Substitutions in an antibody Fv against nuclear transport factor 2

The target is a cyanobacterial protein annotated as nuclear transport factor 2.

Target sequence: MTAAIDLPASFHREPTIHRYFESFNRQEFTTTASLFAPDGALLAPFEDPVVGYAAILDYLQREAPGMEANPRGLETTADVDAEADDLKGHRQIIVKGSVKAVVFNVNVAWTFQLDADDRIQRVRVKLLASLEDLIQFRPQPVGEKP

Starting Fv: VH: QVQLKQSDAELVKPGASVKISCKASGYTSIYYIMHWVKQKPEQGLDWIGYIRFRTGEAKYNEKFKDKVTLTADKSSSTASMHLNSLTSEDSAVYFCKRGSMSGIYWGQGTTLTVSS VL: DILMTQSHKFMSTSVGDRVSITCKASQDHNEIIAWYQQKPGRSPKVLIYSANNRYTGVPDRFTGSGSGTDFTLTISNVQSEDLTDYFCQQYDDGTDTFGVGTKLELK

In silico complex, binder last:
Amino acid sequence: MTAAIDLPASFHREPTIHRYFESFNRQEFTTTASLFAPDGALLAPFEDPVVGYAAILDYLQREAPGMEANPRGLETTADVDAEADDLKGHRQIIVKGSVKAVVFNVNVAWTFQLDADDRIQRVRVKLLASLEDLIQFRPQPVGEKP
Amino acid sequence: QVQLKQSDAELVKPGASVKISCKASGYTSIYYIMHWVKQKPEQGLDWIGYIRFRTGEAKYNEKFKDKVTLTADKSSSTASMHLNSLTSEDSAVYFCKRGSMSGIYWGQGTTLTVSS
Amino acid sequence: DILMTQSHKFMSTSVGDRVSITCKASQDHNEIIAWYQQKPGRSPKVLIYSANNRYTGVPDRFTGSGSGTDFTLTISNVQSEDLTDYFCQQYDDGTDTFGVGTKLELK
């Protein structure tokens, strides 16, 4: 029996992100994919960006069963360096926590970039190696050069 | 379950070219990034490069950029590595490798022997 | 590019012992390090990811540790099947770089 995961109270200030983790952990992946902008992208570790509702839904249905996301904290864009993977006109929220998967249990950072309608334009999932790395994480740019 | 199946061992002459393939089964998508690794006998692992299935874009270790050309066929979920102008230094086992949040997957290896 | 150095190409040990295999990165701030075991004629098998997390199915006698530039794979209570090759790997900017390997041999 799987109980619903209670998210930290700070997540109520960000309804899209709250619903992302809630639906992800309930395996309600149609809900999770619907939170993205029409051309929104999910940037998972080790893979090319997954773009658009149909592709994101297919990816989640194949890769995410059995995963549990445990977000622990949330930080808004007020402190984000303009040099980061910032999309013009979008706000950025960084969530840190862990993911338990079938073969992995890792610390991660989710970098969400939301459009003006609070839809996910991009979310990057970055693996974190140590506690010190939680402070110094580097987002990976989309479309890596050769 | 993702599986990576590589083409059979090759015995070739110096100066020839060869193609080594890697076919993915299980979860297959255009969002794959496939890495290639070289291992000479009793030696370490040497990263060759990667290819993106979605775009066909490849990135190469500088050491291999004039030796290797990477291609990918999205419709068959097959990545290929083309090695040109073979010498005895190219004799090695070559691996394809893919990682995801569901696991880290290696092909079984393809042994290339370059012999006169 | 980050170079990974394994200073001992060969290490001798006995069954039942504890052995530590080291790996050094050329730059500070490496985020992802993995350890692999490779038996002759086989593809590498991941043991440790993210410096200190065991991959599913890996016995708890295998422990990863370290931070910054210095990383260690420790094998407690060495078994005969552990007498094989070990490689460290780091991920940086979408690339993979590997150490040259350490062969663990019977003393």

The target's site has an acidic side, formed by loop residues Glu47 and Asp48 and helix residue Glu63. It also has a nonpolar surface that includes Pro45, Phe46, Met67, Val99, Phe104 and Leu127. Antibody residues are labeled VH or VL and numbered sequentially along each chain. All structures and binding effects here are computed, and none has been checked by experiment.

The starting Fv is the first baseline, the best design so far, against which each mutant is judged. Its VH Arg52 and Arg54 form salt bridges with target Asp48, and VH Arg98 forms one with Glu47. VH Met101 lies against the nonpolar surface, while VL Tyr49 and Tyr55 flank target Phe104.

The first mutant is VH Gly99→Asn + VL Asp93→Glu. The glycine, in CDR-H3, only grazes target Phe46, and the aspartate, in CDR-L3, has no steady contact. The pair is predicted to boost binding greatly and becomes the baseline. The Fv shifts position, VH Asn99 settles against Phe46, and VH Met101 reaches target Val106. VL Glu93 brushes target Phe46, Val125 and Lys126. The longer side chains probably improve the fit, though their separate shares are unknown.

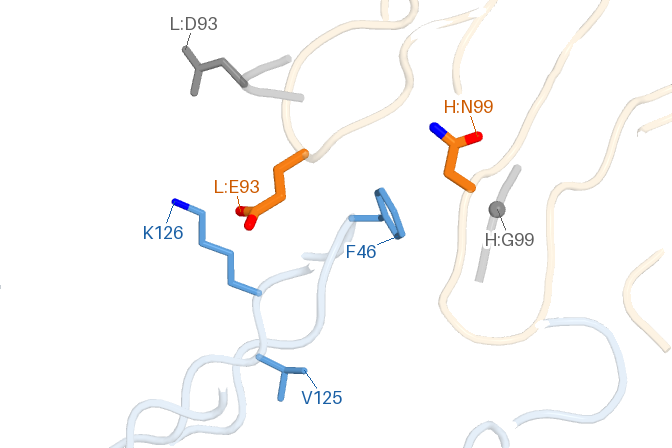
VH Gly99→Asn + VL Asp93→Glu near target Phe46, Val125 and Lys126, with the old binder laid onto the new pose, old side chains gray, new ones orange and target residues blue. Here and below, any dashes link polar atoms that lie close in one sampled model; the discussion ignores those that don't recur across predictions.

VH Arg54→Ser + VL Ile32→Leu alters a CDR-H2 salt bridge to target Asp48 and a CDR-L1 contact with target Leu127 and Ala129. This mutant scores below the baseline. The serine hydrogen-bonds to Asp48 but cannot offset its charge, and the leucine keeps Leu127 but loses Ala129. Either loss could outweigh the hydrogen bonds gained.

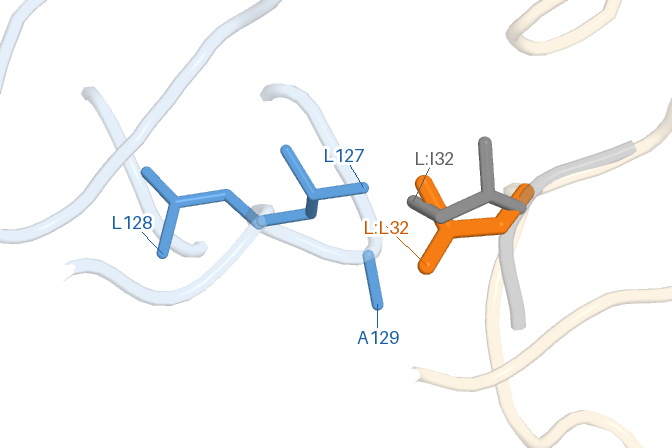
VL Ile32→Leu near target Leu127, Leu128 and Ala129.

VL Glu93→Ser shortens the side chain that lightly touches target Phe46, Val125 and Lys126. Predicted binding diminishes, so the glutamate stays. Serine makes no steady contact, just as the original aspartate made none, suggesting that reach matters here.

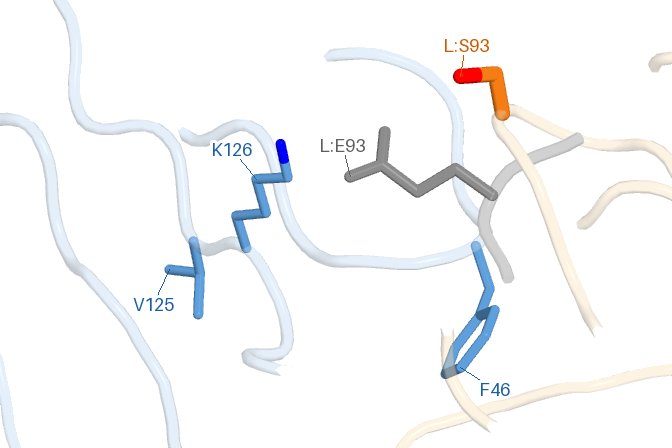
VL Glu93→Ser near target Phe46, Val125 and Lys126.

In VH Tyr32→Ile + VH Arg98→Asp, the outgoing tyrosine rests against target Glu47, and the arginine now bridges both Glu47 and Glu63. The mutant scores far below the baseline, and its placement on the target becomes uncertain. An aspartate facing these glutamates would turn attraction into repulsion, a likely cause, although the pair does not isolate it.

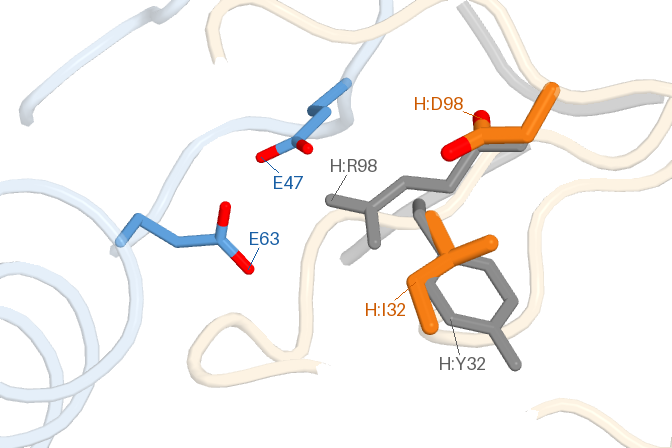
VH Tyr32→Ile + VH Arg98→Asp near target Glu47 and Glu63, with the mutant laid onto the earlier pose.

VH Arg54→Trp trades the salt bridge with target Asp48 for a large aromatic ring. The substitution is predicted to diminish binding. Tryptophan scarcely reaches Asp48, and VH Tyr31 loses contact with target Pro49. Both neutral replacements tried here give up the salt bridge, which points to the value of a positive charge.

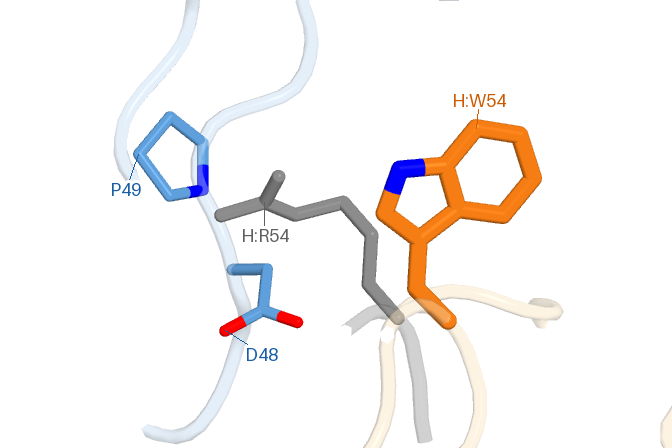
VH Arg54→Trp near target Asp48 and Pro49.

Next comes VH Tyr31→Met + VH Ile104→Glu. The CDR-H1 tyrosine lies across target Asp48, Pro49, Val50 and Tyr59, and its backbone hydrogen-bonds to that of Asp48. The CDR-H3 isoleucine meets target Phe104. Predicted binding falls sharply, and no reliable bound arrangement emerges. Methionine lacks the tyrosine's broad flat face, while glutamate brings charge to a nonpolar contact, so either could be responsible.

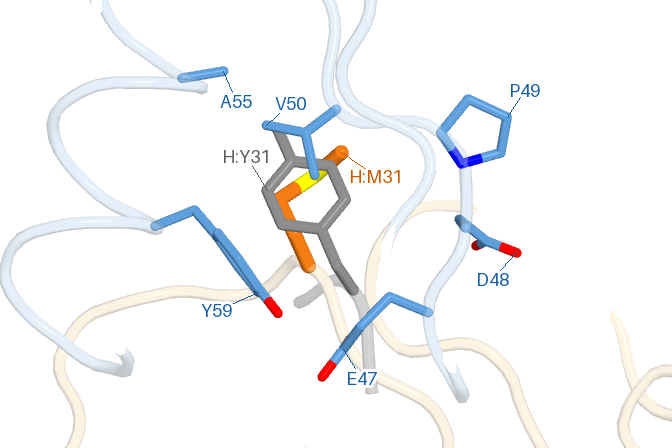
VH Tyr31→Met near target Glu47, Asp48, Pro49, Val50, Ala55 and Tyr59.

VH Ser100→Asp changes a small CDR-H3 residue in light contact with target Phe46, Glu47 and Phe104. It scores far below the baseline, with no dependable model of the complex. A carboxylate would probably be repelled by Glu47 and poorly solvated beside the aromatic rings. Even a lightly engaged position can be sensitive to charge.

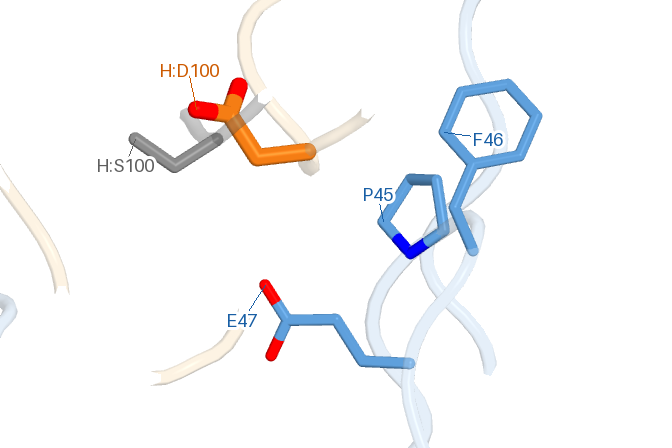
VH Ser100→Asp near target Pro45, Phe46 and Glu47.

VH Tyr31→Met + VH Gly103→Tyr combines removal of the ring over target Asp48 to Val50 with enlargement of a glycine that skims target Val103 and Phe104. A large drop in binding is predicted, and the Fv's position is unresolved. The new tyrosine may crowd CDR-H3. Both mutants carrying VH Met31 fare badly, which casts suspicion on it, but it is never tested alone.

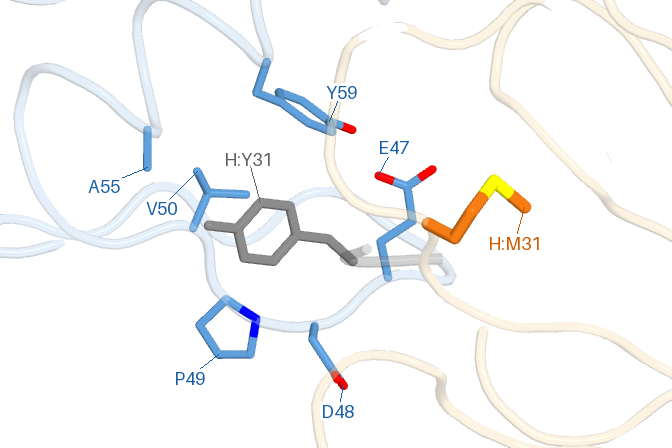
VH Tyr31→Met near target Glu47, Asp48, Pro49, Val50, Ala55 and Tyr59, with the mutant laid onto the earlier pose.

VH Tyr32→Ala trims away the ring that rests against target Glu47. Predicted binding is essentially unchanged, and the baseline stands. Alanine only grazes Glu47, and some other contacts lapse, including those of VH Met101 with target Val106 and Leu127. The ring appears dispensable, which makes VH Arg98→Asp the likelier cause of the earlier drop.

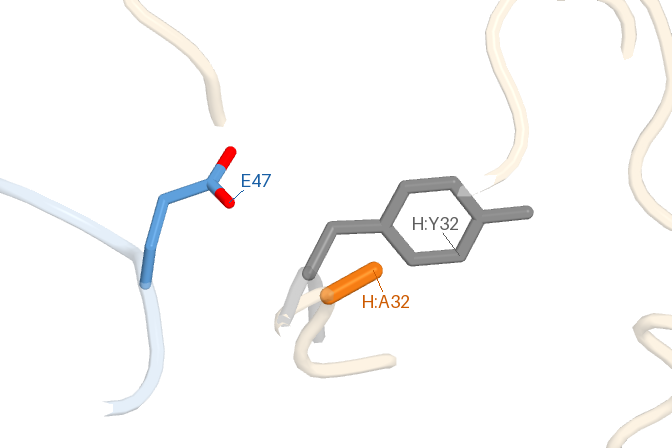
VH Tyr32→Ala near target Glu47.

VH Ile104→Leu moves the branch point of the side chain touching target Phe104. This mutant scores above the baseline and replaces it. Leucine keeps the same partner, and VL Glu93 sits more firmly against target Phe46. A subtle improvement in shape is plausible, though the contacts do not fully explain the gain.

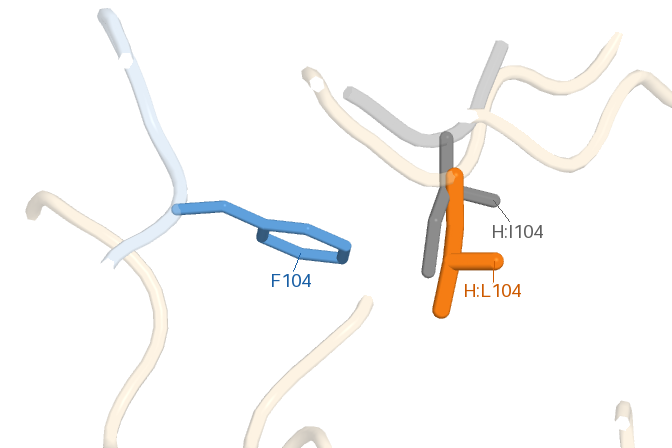
VH Ile104→Leu near target Phe104.

VH Thr28→Pro + VH Ile33→Arg changes CDR-H1 residues that lightly touch target Arg62 and Phe46, respectively. Together they are predicted to boost binding, and both enter the baseline. VH Arg33 adds a salt bridge to target Asp48, while VH Pro28 brushes Arg62 and Glu63. VL Glu93 loses its firmer contact with Phe46. The added charge pairing is an appealing explanation, but proline may also help by stiffening the loop.

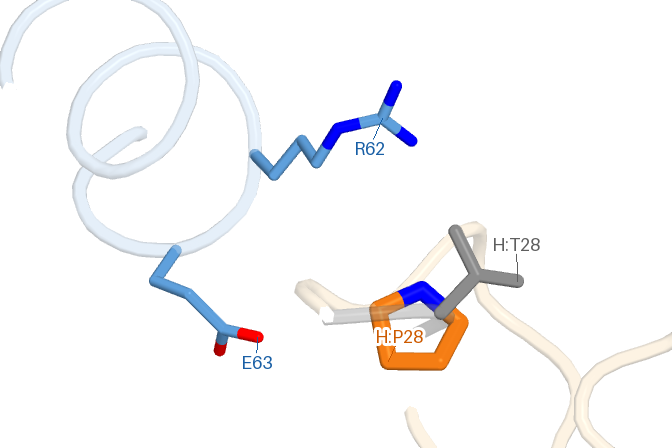
VH Thr28→Pro near target Arg62 and Glu63.

VH Ser29→Glu replaces a serine that touches target Tyr59 and hydrogen-bonds to Glu63 through both backbone and side chain. The result scores below the baseline. The glutamate contacts target Tyr59, Arg62 and Glu63, but loses those hydrogen bonds and puts negative charge near Glu47 and Glu63. The VH Arg54 salt bridge also disappears. Repulsion and lost polar bonds probably outweigh the added contact.

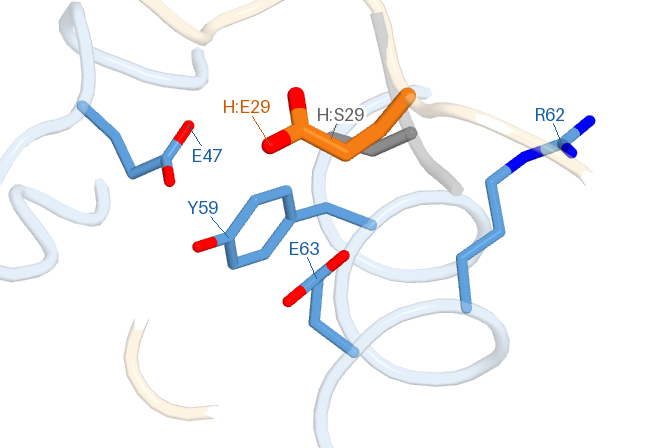
VH Ser29→Glu near target Glu47, Tyr59, Arg62 and Glu63.

In VH Leu104→Phe + VL Ser50→Gly, the leucine lies against target Phe104, and the CDR-L2 serine just reaches target Ala129. Binding is predicted to diminish. The new ring touches target Phe46 as well as Phe104, and glycine remains near Ala129, but VH Arg54 loses its salt bridge. Extra bulk may nudge the Fv out of place, or glycine may loosen its loop.

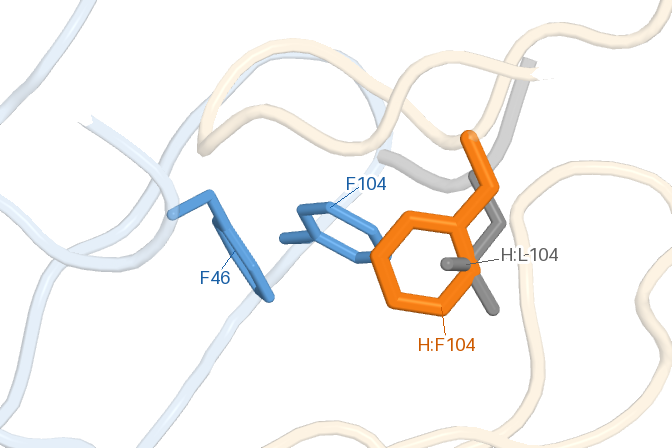
VH Leu104→Phe near target Phe46 and Phe104.

VH Ser100→Phe enlarges the serine that now skims target Phe46 and Phe104. The mutant scores below the baseline. Its ring meets target Glu47 and Met67, but VH Met101 loses Met67, VH Leu104 loses Phe104, and VL Tyr55 loses Val103. The ring seems to displace established contacts. Taken with the aspartate result, this suggests that the position suits a small, neutral residue.

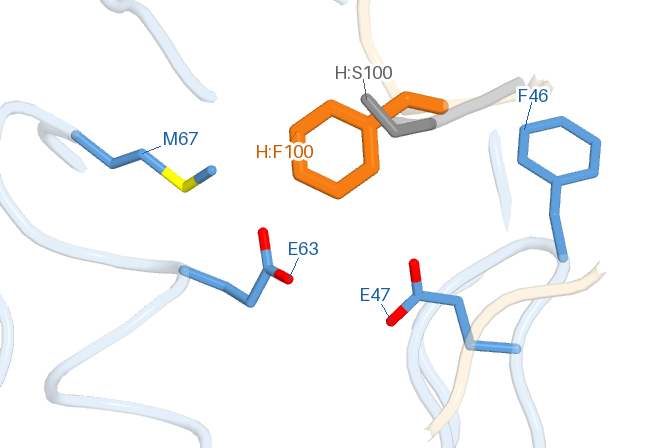
VH Ser100→Phe near target Phe46, Glu47, Glu63 and Met67.

The best design overall carries VH Thr28→Pro + VH Ile33→Arg + VH Gly99→Asn + VH Ile104→Leu + VL Asp93→Glu. Its predicted binding is far above that of the starting Fv, and its interface is modeled with confidence.

Final Fv: VH: QVQLKQSDAELVKPGASVKISCKASGYPSIYYRMHWVKQKPEQGLDWIGYIRFRTGEAKYNEKFKDKVTLTADKSSSTASMHLNSLTSEDSAVYFCKRNSMSGLYWGQGTTLTVSS VL: DILMTQSHKFMSTSVGDRVSITCKASQDHNEIIAWYQQKPGRSPKVLIYSANNRYTGVPDRFTGSGSGTDFTLTISNVQSEDLTDYFCQQYDEGTDTFGVGTKLELK

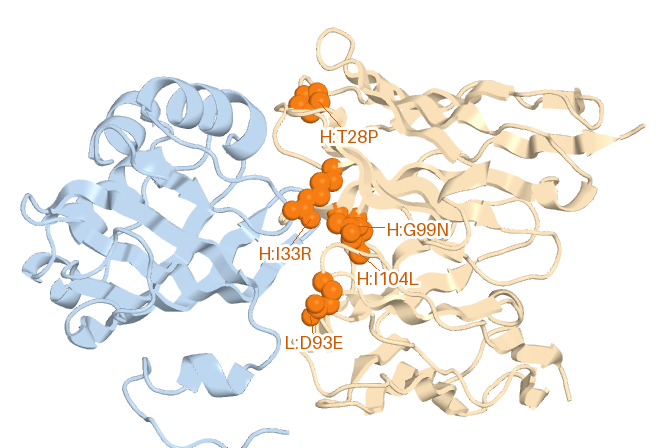
The whole final complex, with the target pale blue, the Fv pale orange and side chains that differ from the start as orange spheres.

Against the target's acidic side, the predictions favor positive charge: VH Arg33, Arg52 and Arg54 around Asp48, and VH Arg98 bridging Glu47 and Glu63. They also favor the hydrogen-bonding VH Ser29 beside target Glu63 and, less certainly, the broad ring of VH Tyr31 over target Pro49, Val50 and Tyr59. VH position 32 tolerates a much smaller residue.

On the nonpolar surface, the favored design fits leucine at VH 104 against target Phe104, with VH Asn99 and VL Tyr91 against Phe46 and the long VL Glu93 nearby. VH Met101 covers target Pro45, Met67 and Val99, VL Ile32 meets Leu127, and VL Tyr49 and Tyr55 line the strand around Phe104, though the methionine and VL tyrosines are never varied. The predictions argue against acidic residues near target Glu47 and Glu63, against giving up arginine salt bridges, and against bulk at VH 100, where a new contact comes at the cost of existing ones.